# Mutating a minibinder against cofilin

The target is cofilin.

Target sequence: MEYVLLSRSGVAVADASLGAFNDLKLGKKYKFIIFKLNDSKTEIVVEETSTEQDYDAFLEKLPENDCKYAIYDFEYEIGNGEGKRSKIVFFTWSPDTAPIRAKMVYASSKDALRKALNGISTDIQGTDFSEVAYESVLETVSRGAGSH

Starting binder sequence: MSESEREERLREIERLKEEMEKFFARIFNEIQRLFGKADPGSEAGEIKRELLIRLYEIYEAMRRFFLEQMRKLQ

This is the structural model for those sequences.
């Protein structure tokens, strides 16, 4: 394989990763998906899928010392009685205590996954749990609700 | 080369690798600080993305070089 310094990242998105995302988005089969890079850092693969509705269950999947990507089907109530909204939220989890190599490879590979996943309304970069806390995410997703 | 001399050269190369990693960590953190709020679709966001990709490519090449030199001394 020829490697060109000006080329885009060469990281691929596994077919299973696209399938799990579509099952979440179109089938409502999962509440969240955790993705990771494989050991050779050449492919983004599914680490875990879950139907668990408790947001704290999702937060428990985010390690303090490593990076992940995630998709969460975020449901929230409109305060004026208009019912529920659902937004697909993309997370880049990159805690300060993760190894620098992991932080660098996940930051540089994010675009490959984001381009493959259609219908994401919100991107969140998390470096600590306060940035991915339920209330922080709720504020972010509800801020965009009136613009479309 | 004696075992003592080999061990000393390994420690020297390990120290240099650690300094290289600190250098790249500083550059990475600075890119994140300067461009961290850039919209992904904006010109600034594209520059950030390109910088992060290139930084990682150079870092990996240097890391592999250091690891190979250490392997040769073992």
């Amino acid at each position: 394989m020829e490697y060109v310094l000006l080329s885009r990242s060469g990281v691929a998105v596994a077919d299973a990763s696209l399938g799990a995302f579509n099952d979440l988005k179109l089938g409502k089969k999962y509440k969240f998906i955790i993705f990771k890079l494989n050991d050779s850092k050449t492919e983004i693969v599914v680490e875990e899928t879950s139907t668990e509705q408790d947001y704290d269950a999702f937060l428990e999947k985010l390690p303090e010392n490593d990076c992940k990507y995630a998709i969460y089907d975020f449901e929230y109530e409109i305060g004026n009685g208009e019912g529920k909204r659902s937004k697909i939220v993309f997370f880049t989890w990159s805690p300060d205590t993760a190894p620098i190599r992991a932080k660098m490879v996940y930051a540089s590979s994010k675009d490959a996954l984001r381009k493959a996943l259609n219908g994401i309304s919100t991107d969140i970069q998390g470096t600590d749990f306060s940035e991915v806390a339920y209330e922080s995410v709720l504020e972010t997703v509800s801020r965009g609700a009136g613009s479309h | 080369m004696s075992e003592s001399e080999r061990e000393e050269r390994l420690r020297e190369i390990e120290r240099l690798k650690e300094e290289m990693e600190k250098f790249f960590a500083r550059i990475f953190n600075e890119i994140q600080r300067l461009f961290g709020k850039a919209d992904p679709g904006s010109e600034a966001g594209e520059i950030k993305r390109e910088l992060l990709i290139r930084l990682y490519e150079i870092y990996e090449a240097m890391r592999r070089f250091f690891l190979e030199q250490m392997r040769k001394l073992q």

All structures here are computed, and every gain, loss or tie in binding is a prediction rather than a measurement.

## Design 1: E60K/R63K

The binder's Glu60 forms a salt bridge with cofilin's Arg101, and its Arg63 lies against that same arginine despite their like charges. What is the net effect on binding of E60K/R63K?

A large loss is predicted, and the starting design remains the current lead. The variant cannot be placed reliably on cofilin. Two lysines facing Arg101, with the acidic partner gone, probably repel it.

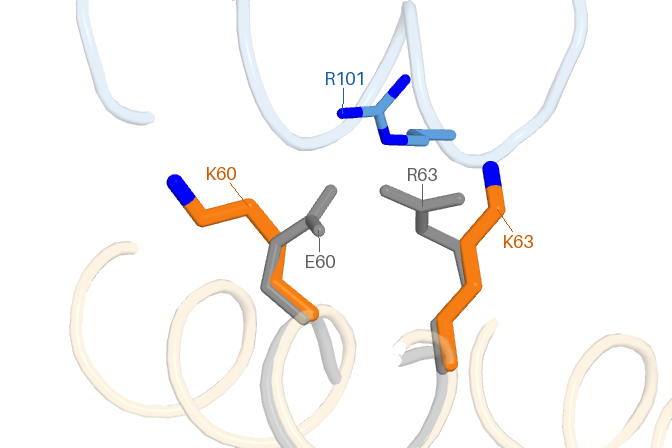
E60K/R63K laid onto the earlier design's pose beside cofilin's Arg101, with old side chains gray, new ones orange and target residues blue. The close-ups each come from a single predicted structure, whose polar contacts are dashed; a bond that most other predictions lack is treated as absent in the text.

## Design 2: E60D/R63Q

Binder residues Glu60 and Arg63 both contact cofilin's Arg101. Does E60D/R63Q make the association less stable?

Yes, it is predicted to be less stable, with no dependable binding geometry. Aspartate keeps the negative charge but may be too short to reach Arg101, while glutamine could give up useful packing. Either might be responsible.

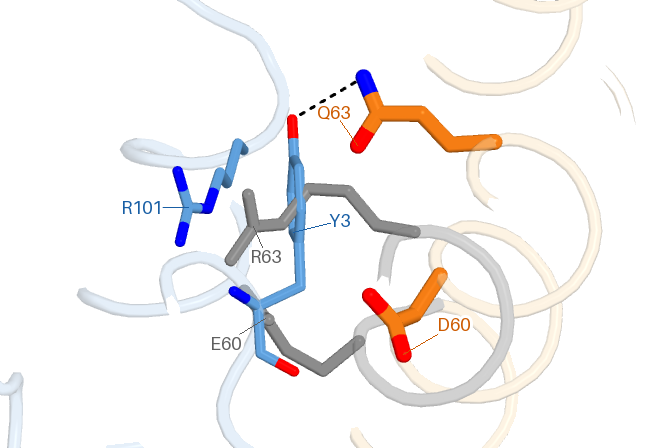
E60D/R63Q with cofilin's Tyr3 and Arg101.

## Design 3: F28I/R49N

Phe28, in the binder's first helix, rests against cofilin's Ile100, Lys103, Met104 and Ala107. Arg49, in the second, contacts the target's Asp111. Is F28I/R49N worth making?

Probably not, as binding is predicted to fall. How the variant would sit is uncertain. Isoleucine may cover less of this largely nonpolar patch than an aromatic ring does, though R49N could also contribute.

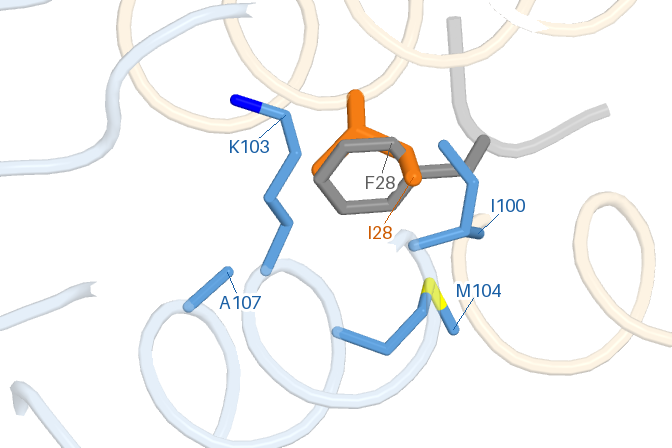
F28I with cofilin's Ile100, Lys103, Met104 and Ala107.

## Design 4: R54F/L55F

In the binder's second helix, Arg54 makes no lasting contact with cofilin, while Leu55 lies against the target's Met104. How does R54F/L55F compare with the current lead?

It probably underperforms by a wide margin, and no convincing complex emerges. A ring at 55 may crowd Met104, or the two bulky residues may disturb the binder's own packing.

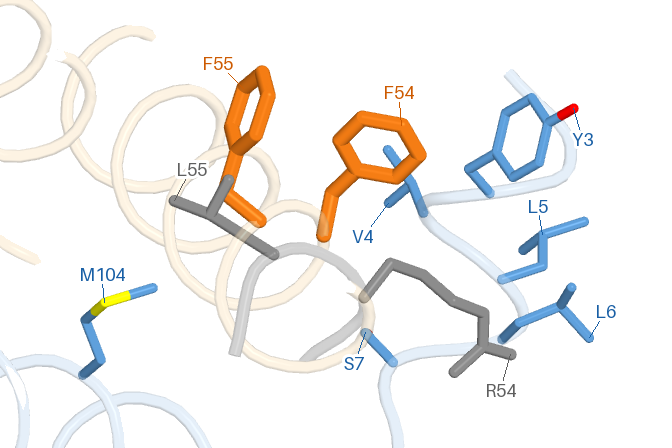
R54F/L55F with cofilin's Met104 and its segment from Tyr3 to Ser7.

## Design 5: P40F/L52H

Pro40, in the loop between the binder's helices, grazes cofilin's Asp123. Leu52, in the second helix, only brushes the target's Ala107 and Ser108. What does P40F/L52H do to binding overall?

A net gain is predicted, and this becomes the current lead. Phe40 lies against cofilin's Arg114 and Asp123, His52 settles against Ala107, and the binder's Lys48 gains a hydrogen bond to the target's Gln125. Both rings plausibly fill space that was loosely occupied, but their contributions cannot be separated.

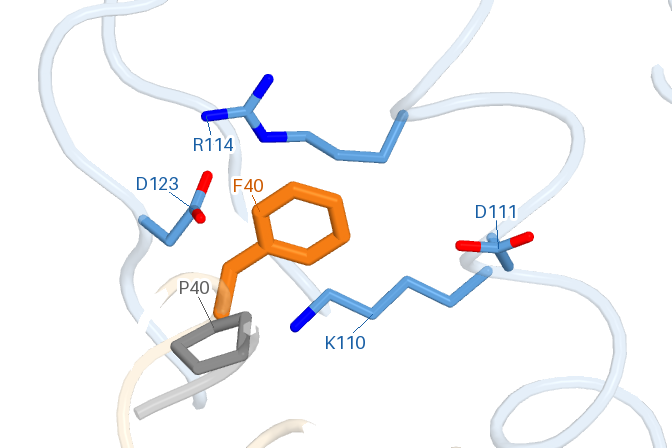
P40F with cofilin's Lys110, Asp111, Arg114 and Asp123.

## Design 6: Q32M

Gln32, in the binder's first helix, makes only glancing contact with cofilin's Gln125. Does Q32M weaken the association?

Yes, it is predicted to be much less stable, and its placement is unresolved. Methionine is similar in size but lacks glutamine's hydrogen-bonding amide, which may matter in these polar surroundings.

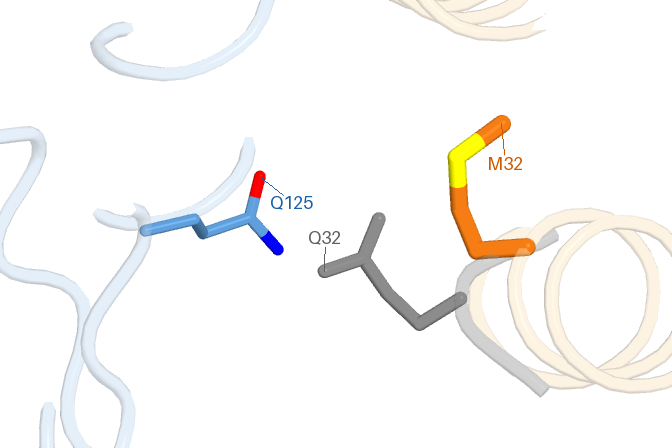
Q32M laid onto the earlier design's pose beside cofilin's Gln125.

## Design 7: H52M

The binder's His52 sits against cofilin's Ala107. Is H52M a worthwhile change?

Probably not, since a steep fall in binding is expected. No trustworthy arrangement of the complex is found. A flat, partly polar ring may suit the surface around Ala107 and Ser108 better than a flexible, nonpolar chain.

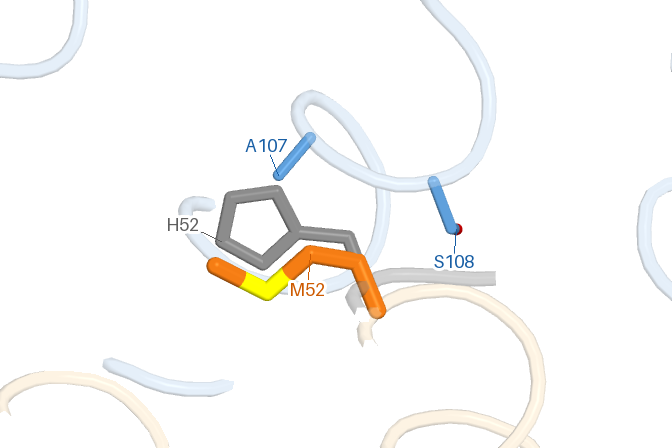
H52M with cofilin's Ala107 and Ser108.

## Design 8: Q32M/E60K

In the current lead, Gln32 skims cofilin's Gln125, and Glu60 now only skims its Arg101. How does Q32M/E60K measure up?

It is predicted to bind far worse, without a well-defined position on the target. Q32M was already damaging alone, so this pair says little about the lysine.

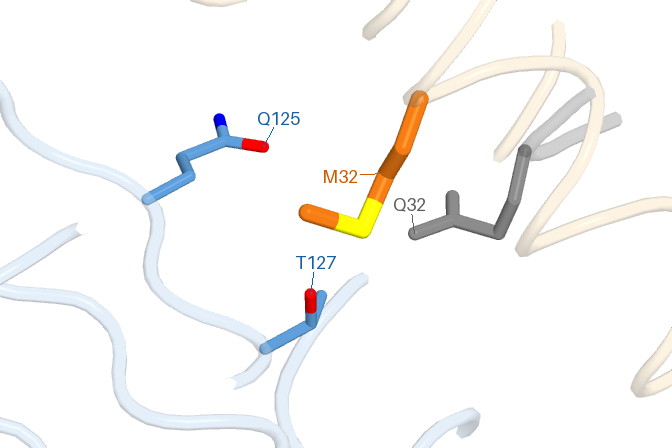
Q32M with cofilin's Gln125 and Thr127.

## Design 9: K37G/H52V

The binder's loop residue Lys37 forms a salt bridge with cofilin's Glu131, and its His52 contacts the target's Ala107. What is the net effect of K37G/H52V?

A net loss in binding is predicted. Gly37 loses hold of the target, while Val52 touches Ala107 and Ser108. The binder's Asn29 gains a hydrogen bond to cofilin's Lys103 and its Tyr59 reaches Ile100, but its Ile53 and Tyr56 leave Ser108. The missing salt bridge and shifted packing probably outweigh the gains.

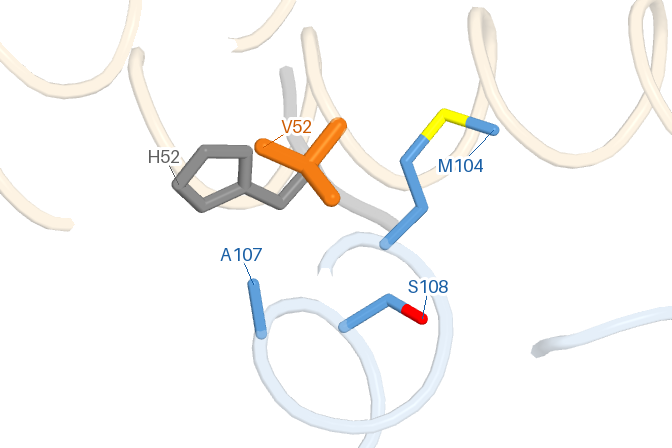
H52V with cofilin's Met104, Ala107 and Ser108.

## Design 10: K37T/I53E

The binder's Lys37 pairs with cofilin's Glu131, and Ile53, in its second helix, leans on the target's Ser108. Does K37T/I53E destabilize the complex?

Yes, the modelled association is less stable, and its geometry is unclear. Threonine cannot form the salt bridge, and glutamate puts a charge where a nonpolar side chain fitted. Both designs that replace Lys37 fare worse, though neither isolates it.

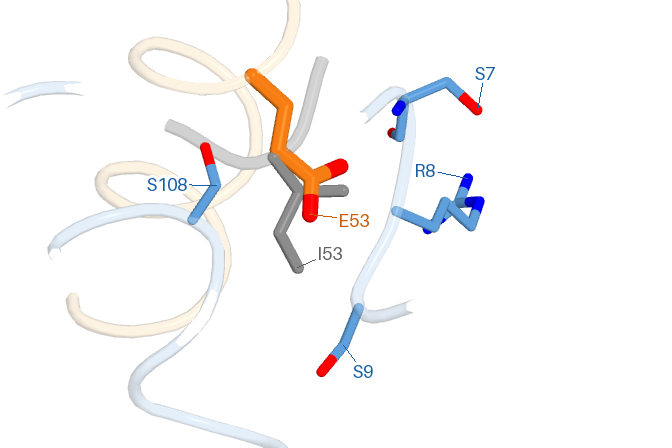
I53E with cofilin's Ser7, Arg8, Ser9 and Ser108.

## Design 11: E60K

The binder's Glu60 has only marginal contact with cofilin's Arg101. Is E60K worth making by itself?

Probably not, because predicted binding drops sharply. The variant has no reliable docking position. Even a loosely engaged glutamate may offset the positive charges of cofilin's Arg101 and the binder's Arg63, whereas lysine adds to them.

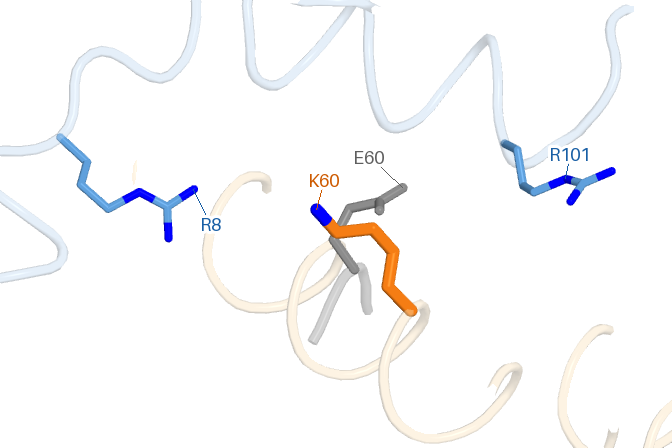
E60K with cofilin's Arg8 and Arg101.

## Design 12: R49H/F66L

The binder's Arg49 forms a salt bridge with cofilin's Asp111 but also lies near its positively charged Lys115. Phe66, later in the same binder helix, has no consistent target contact. How does R49H/F66L compare with the current lead?

It is predicted to outperform it greatly and takes over as the current lead. His49 rests against cofilin's Lys110, while Leu66 stays off the interface. In the binder's loop, Lys37 and Ala38 gain backbone hydrogen bonds to the target's Gln125, and Asp39 gains a salt bridge to Lys110. A smaller, mostly neutral residue at 49 may ease repulsion and let the loop settle, though F66L could help indirectly.

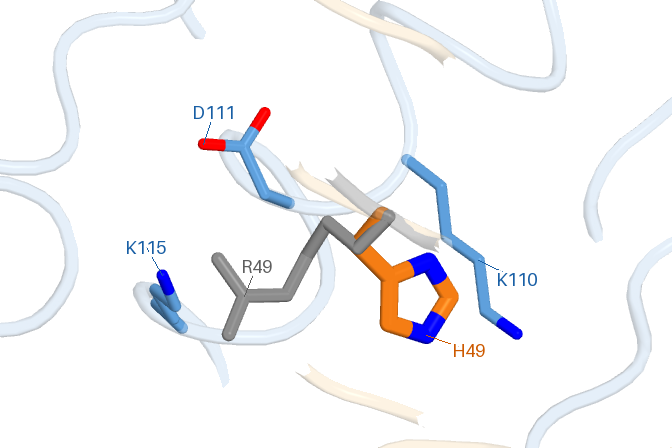
R49H with cofilin's Lys110, Asp111 and Lys115.

## Design 13: Q32M

The binder's Gln32 now has no persistent contact with cofilin. What net effect does Q32M have in this setting?

A large loss in binding is predicted. Met32 presses against cofilin's Gln125, while the binder's Lys37 loses its hydrogen bonds to that residue and its salt bridge to Glu131. The binder's Glu46 also comes near the like-charged Asp111 of the target. Methionine seems to gain one contact by displacing a more valuable polar network, which could explain design 6 too.

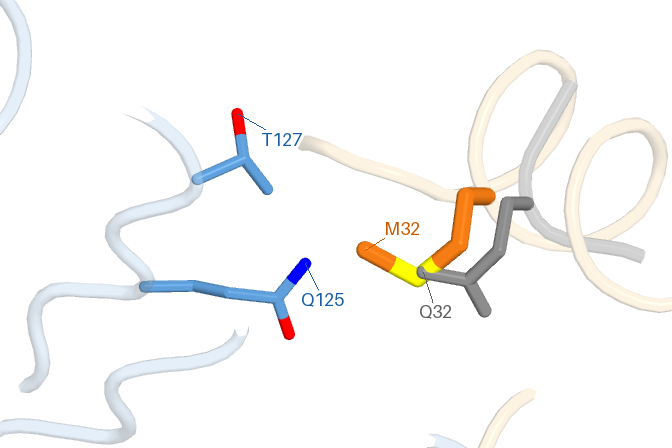
Q32M with cofilin's Gln125 and Thr127.

## Design 14: E50L

Glu50, in the binder's second helix, paired with cofilin's Arg8 in the starting design but has no regular partner on the target now. Does E50L make the association less stable?

No, it is predicted to become more stable, and this is the new current lead. Leu50 does not engage cofilin either, but the binder's Glu46 gains a salt bridge with the target's Lys115. The benefit is probably indirect: leucine favors helices, and removing a charge one turn from Glu46 may help that side chain reposition.

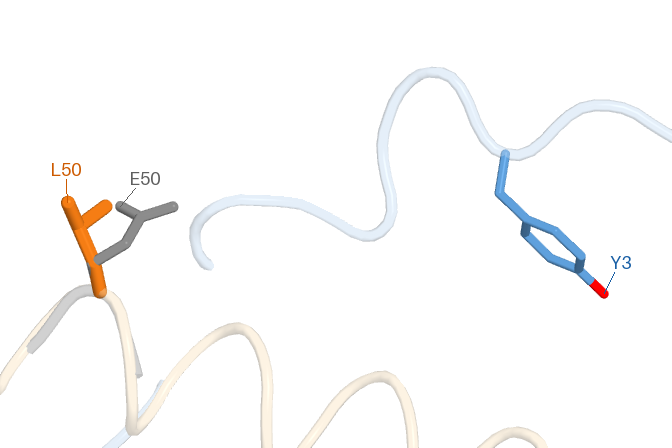
E50L with cofilin's Tyr3.

## Design 15: E57D

Glu57, also in the binder's second helix, makes no sustained contact with cofilin. Is E57D worth trying?

Probably not, as binding is predicted to fall substantially. Asp57 just grazes cofilin's Arg8, which does not explain the loss. Aspartate's weaker preference for helices is one possible cause.

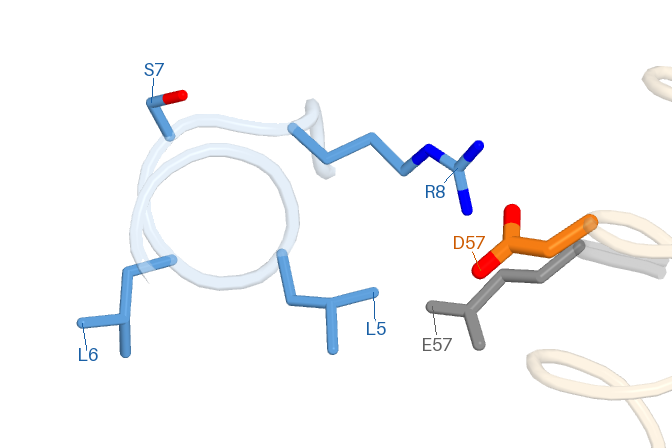
E57D with cofilin's Leu5, Leu6, Ser7 and Arg8.

## Design 16: E57D/R64G

Neither Glu57 nor Arg64, both in the binder's second helix, holds a contact with cofilin. How does E57D/R64G fare against the current lead?

Its predicted binding is far weaker. Asp57 meets cofilin's Arg8, and Gly64 stays clear of the target. The binder's His49 and His52 pick up contacts with Asp111 and Ser108, respectively, but its loop loses the backbone hydrogen bonds to Gln125 and the salt bridge to Lys110. Two poor helix formers may shift the binder, although E57D alone already produces a large loss.

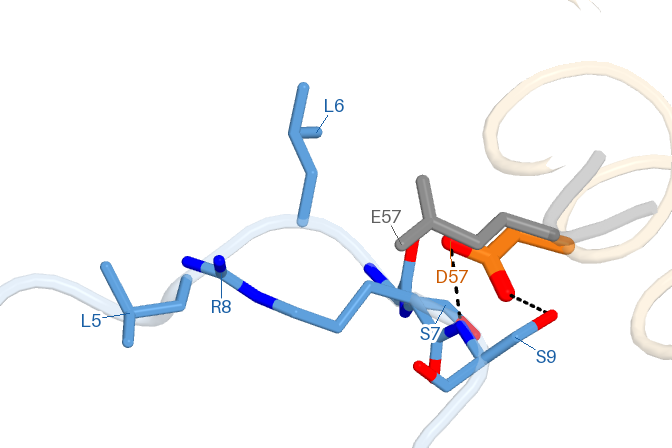
E57D with cofilin's segment from Leu5 to Ser9.

## Design 17: L16A/E21D

In the binder's first helix, Leu16 does not engage cofilin, and Glu21 lightly touches the target's Ile100. What is the net effect of L16A/E21D?

A large loss in binding is predicted. Ala16 remains off the interface and Asp21 sits against Ile100, but the binder's distant Lys37 loses its bonds to cofilin's Gln125 and Glu131. Trimming Leu16 may loosen the packing between the binder's helices, though this pair cannot establish that.

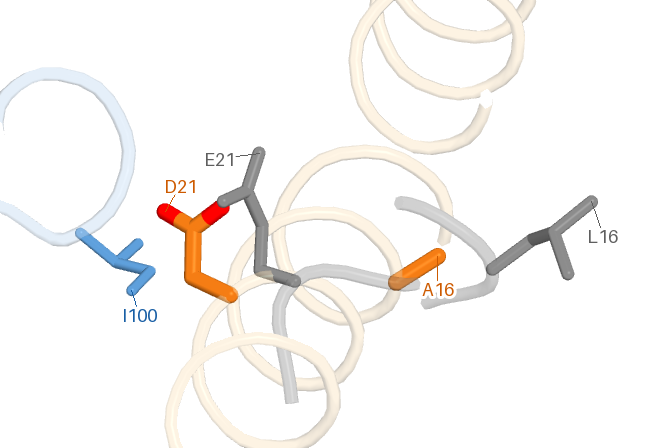
L16A/E21D with cofilin's Ile100.

## Design 18: E7Q/E21D

Glu7, near the binder's N-terminus, has no stable target contact, while Glu21 brushes cofilin's Ile100. Does E7Q/E21D reduce the stability of the association?

No, predicted stability is about the same, and the current lead stands. Gln7 stays away from cofilin, Asp21 again meets Ile100, and the binder's Phe40 adds a contact with the target's Asp123. E21D thus appears tolerable, pointing to L16A as the likelier problem in design 17.

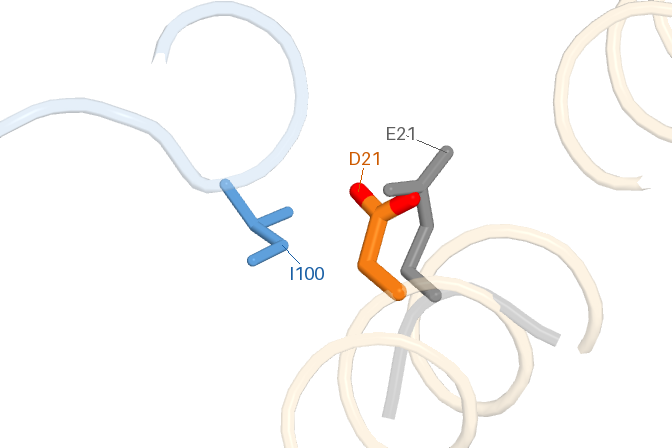
E21D with cofilin's Ile100.

## What cofilin wants from a binder

The best design overall is design 14, which carries P40F/R49H/E50L/L52H/F66L. It is predicted to bind far better than the starting design, with a confidently modelled interface.

Final binder sequence: MSESEREERLREIERLKEEMEKFFARIFNEIQRLFGKADFGSEAGEIKHLLHIRLYEIYEAMRRFLLEQMRKLQ

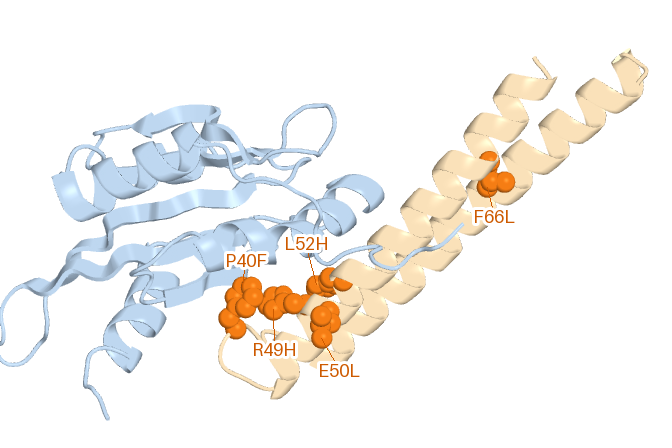
The final complex, with cofilin pale blue, the binder pale orange and the side chains that differ from the start as orange spheres.

The predictions favor nonpolar and aromatic coverage of cofilin's helix from Ile100 to Ser108. Its Met104 is central, surrounded by the binder's Phe24, Phe28, Leu55, Tyr56 and Tyr59. Alongside, the binder's Ala25 meets Ile100, His52 meets Ala107, and Ile53 meets Ser7, Arg8 and Ser108.

They also favor a polar network around the binder's loop. Lys37, Ala38, Asp39 and the helical Lys48 hydrogen-bond to cofilin's Gln125. Salt bridges join the binder's Lys37, Asp39, Glu46 and Glu60 to the target's Glu131, Lys110, Lys115 and Arg101, respectively. Rings appear to suit binder positions 40 and 49, with Phe40 across cofilin's Lys110, Asp111, Arg114 and Lys115, and His49 against Lys110, though each arrived with a second mutation. Leucine is preferred to glutamate at 50.

The clearest things to avoid in the binder, by these predictions, are lysine at 60, methionine at 32 or 52, and aspartate at 57. Paired mutations also suggest caution about shrinking Leu16 or Phe28, enlarging Leu55, charging position 53 or replacing Lys37. Above all, the predictions favor preserving the loop's bonds to Gln125, since added contacts elsewhere repeatedly fail to make up for losing them.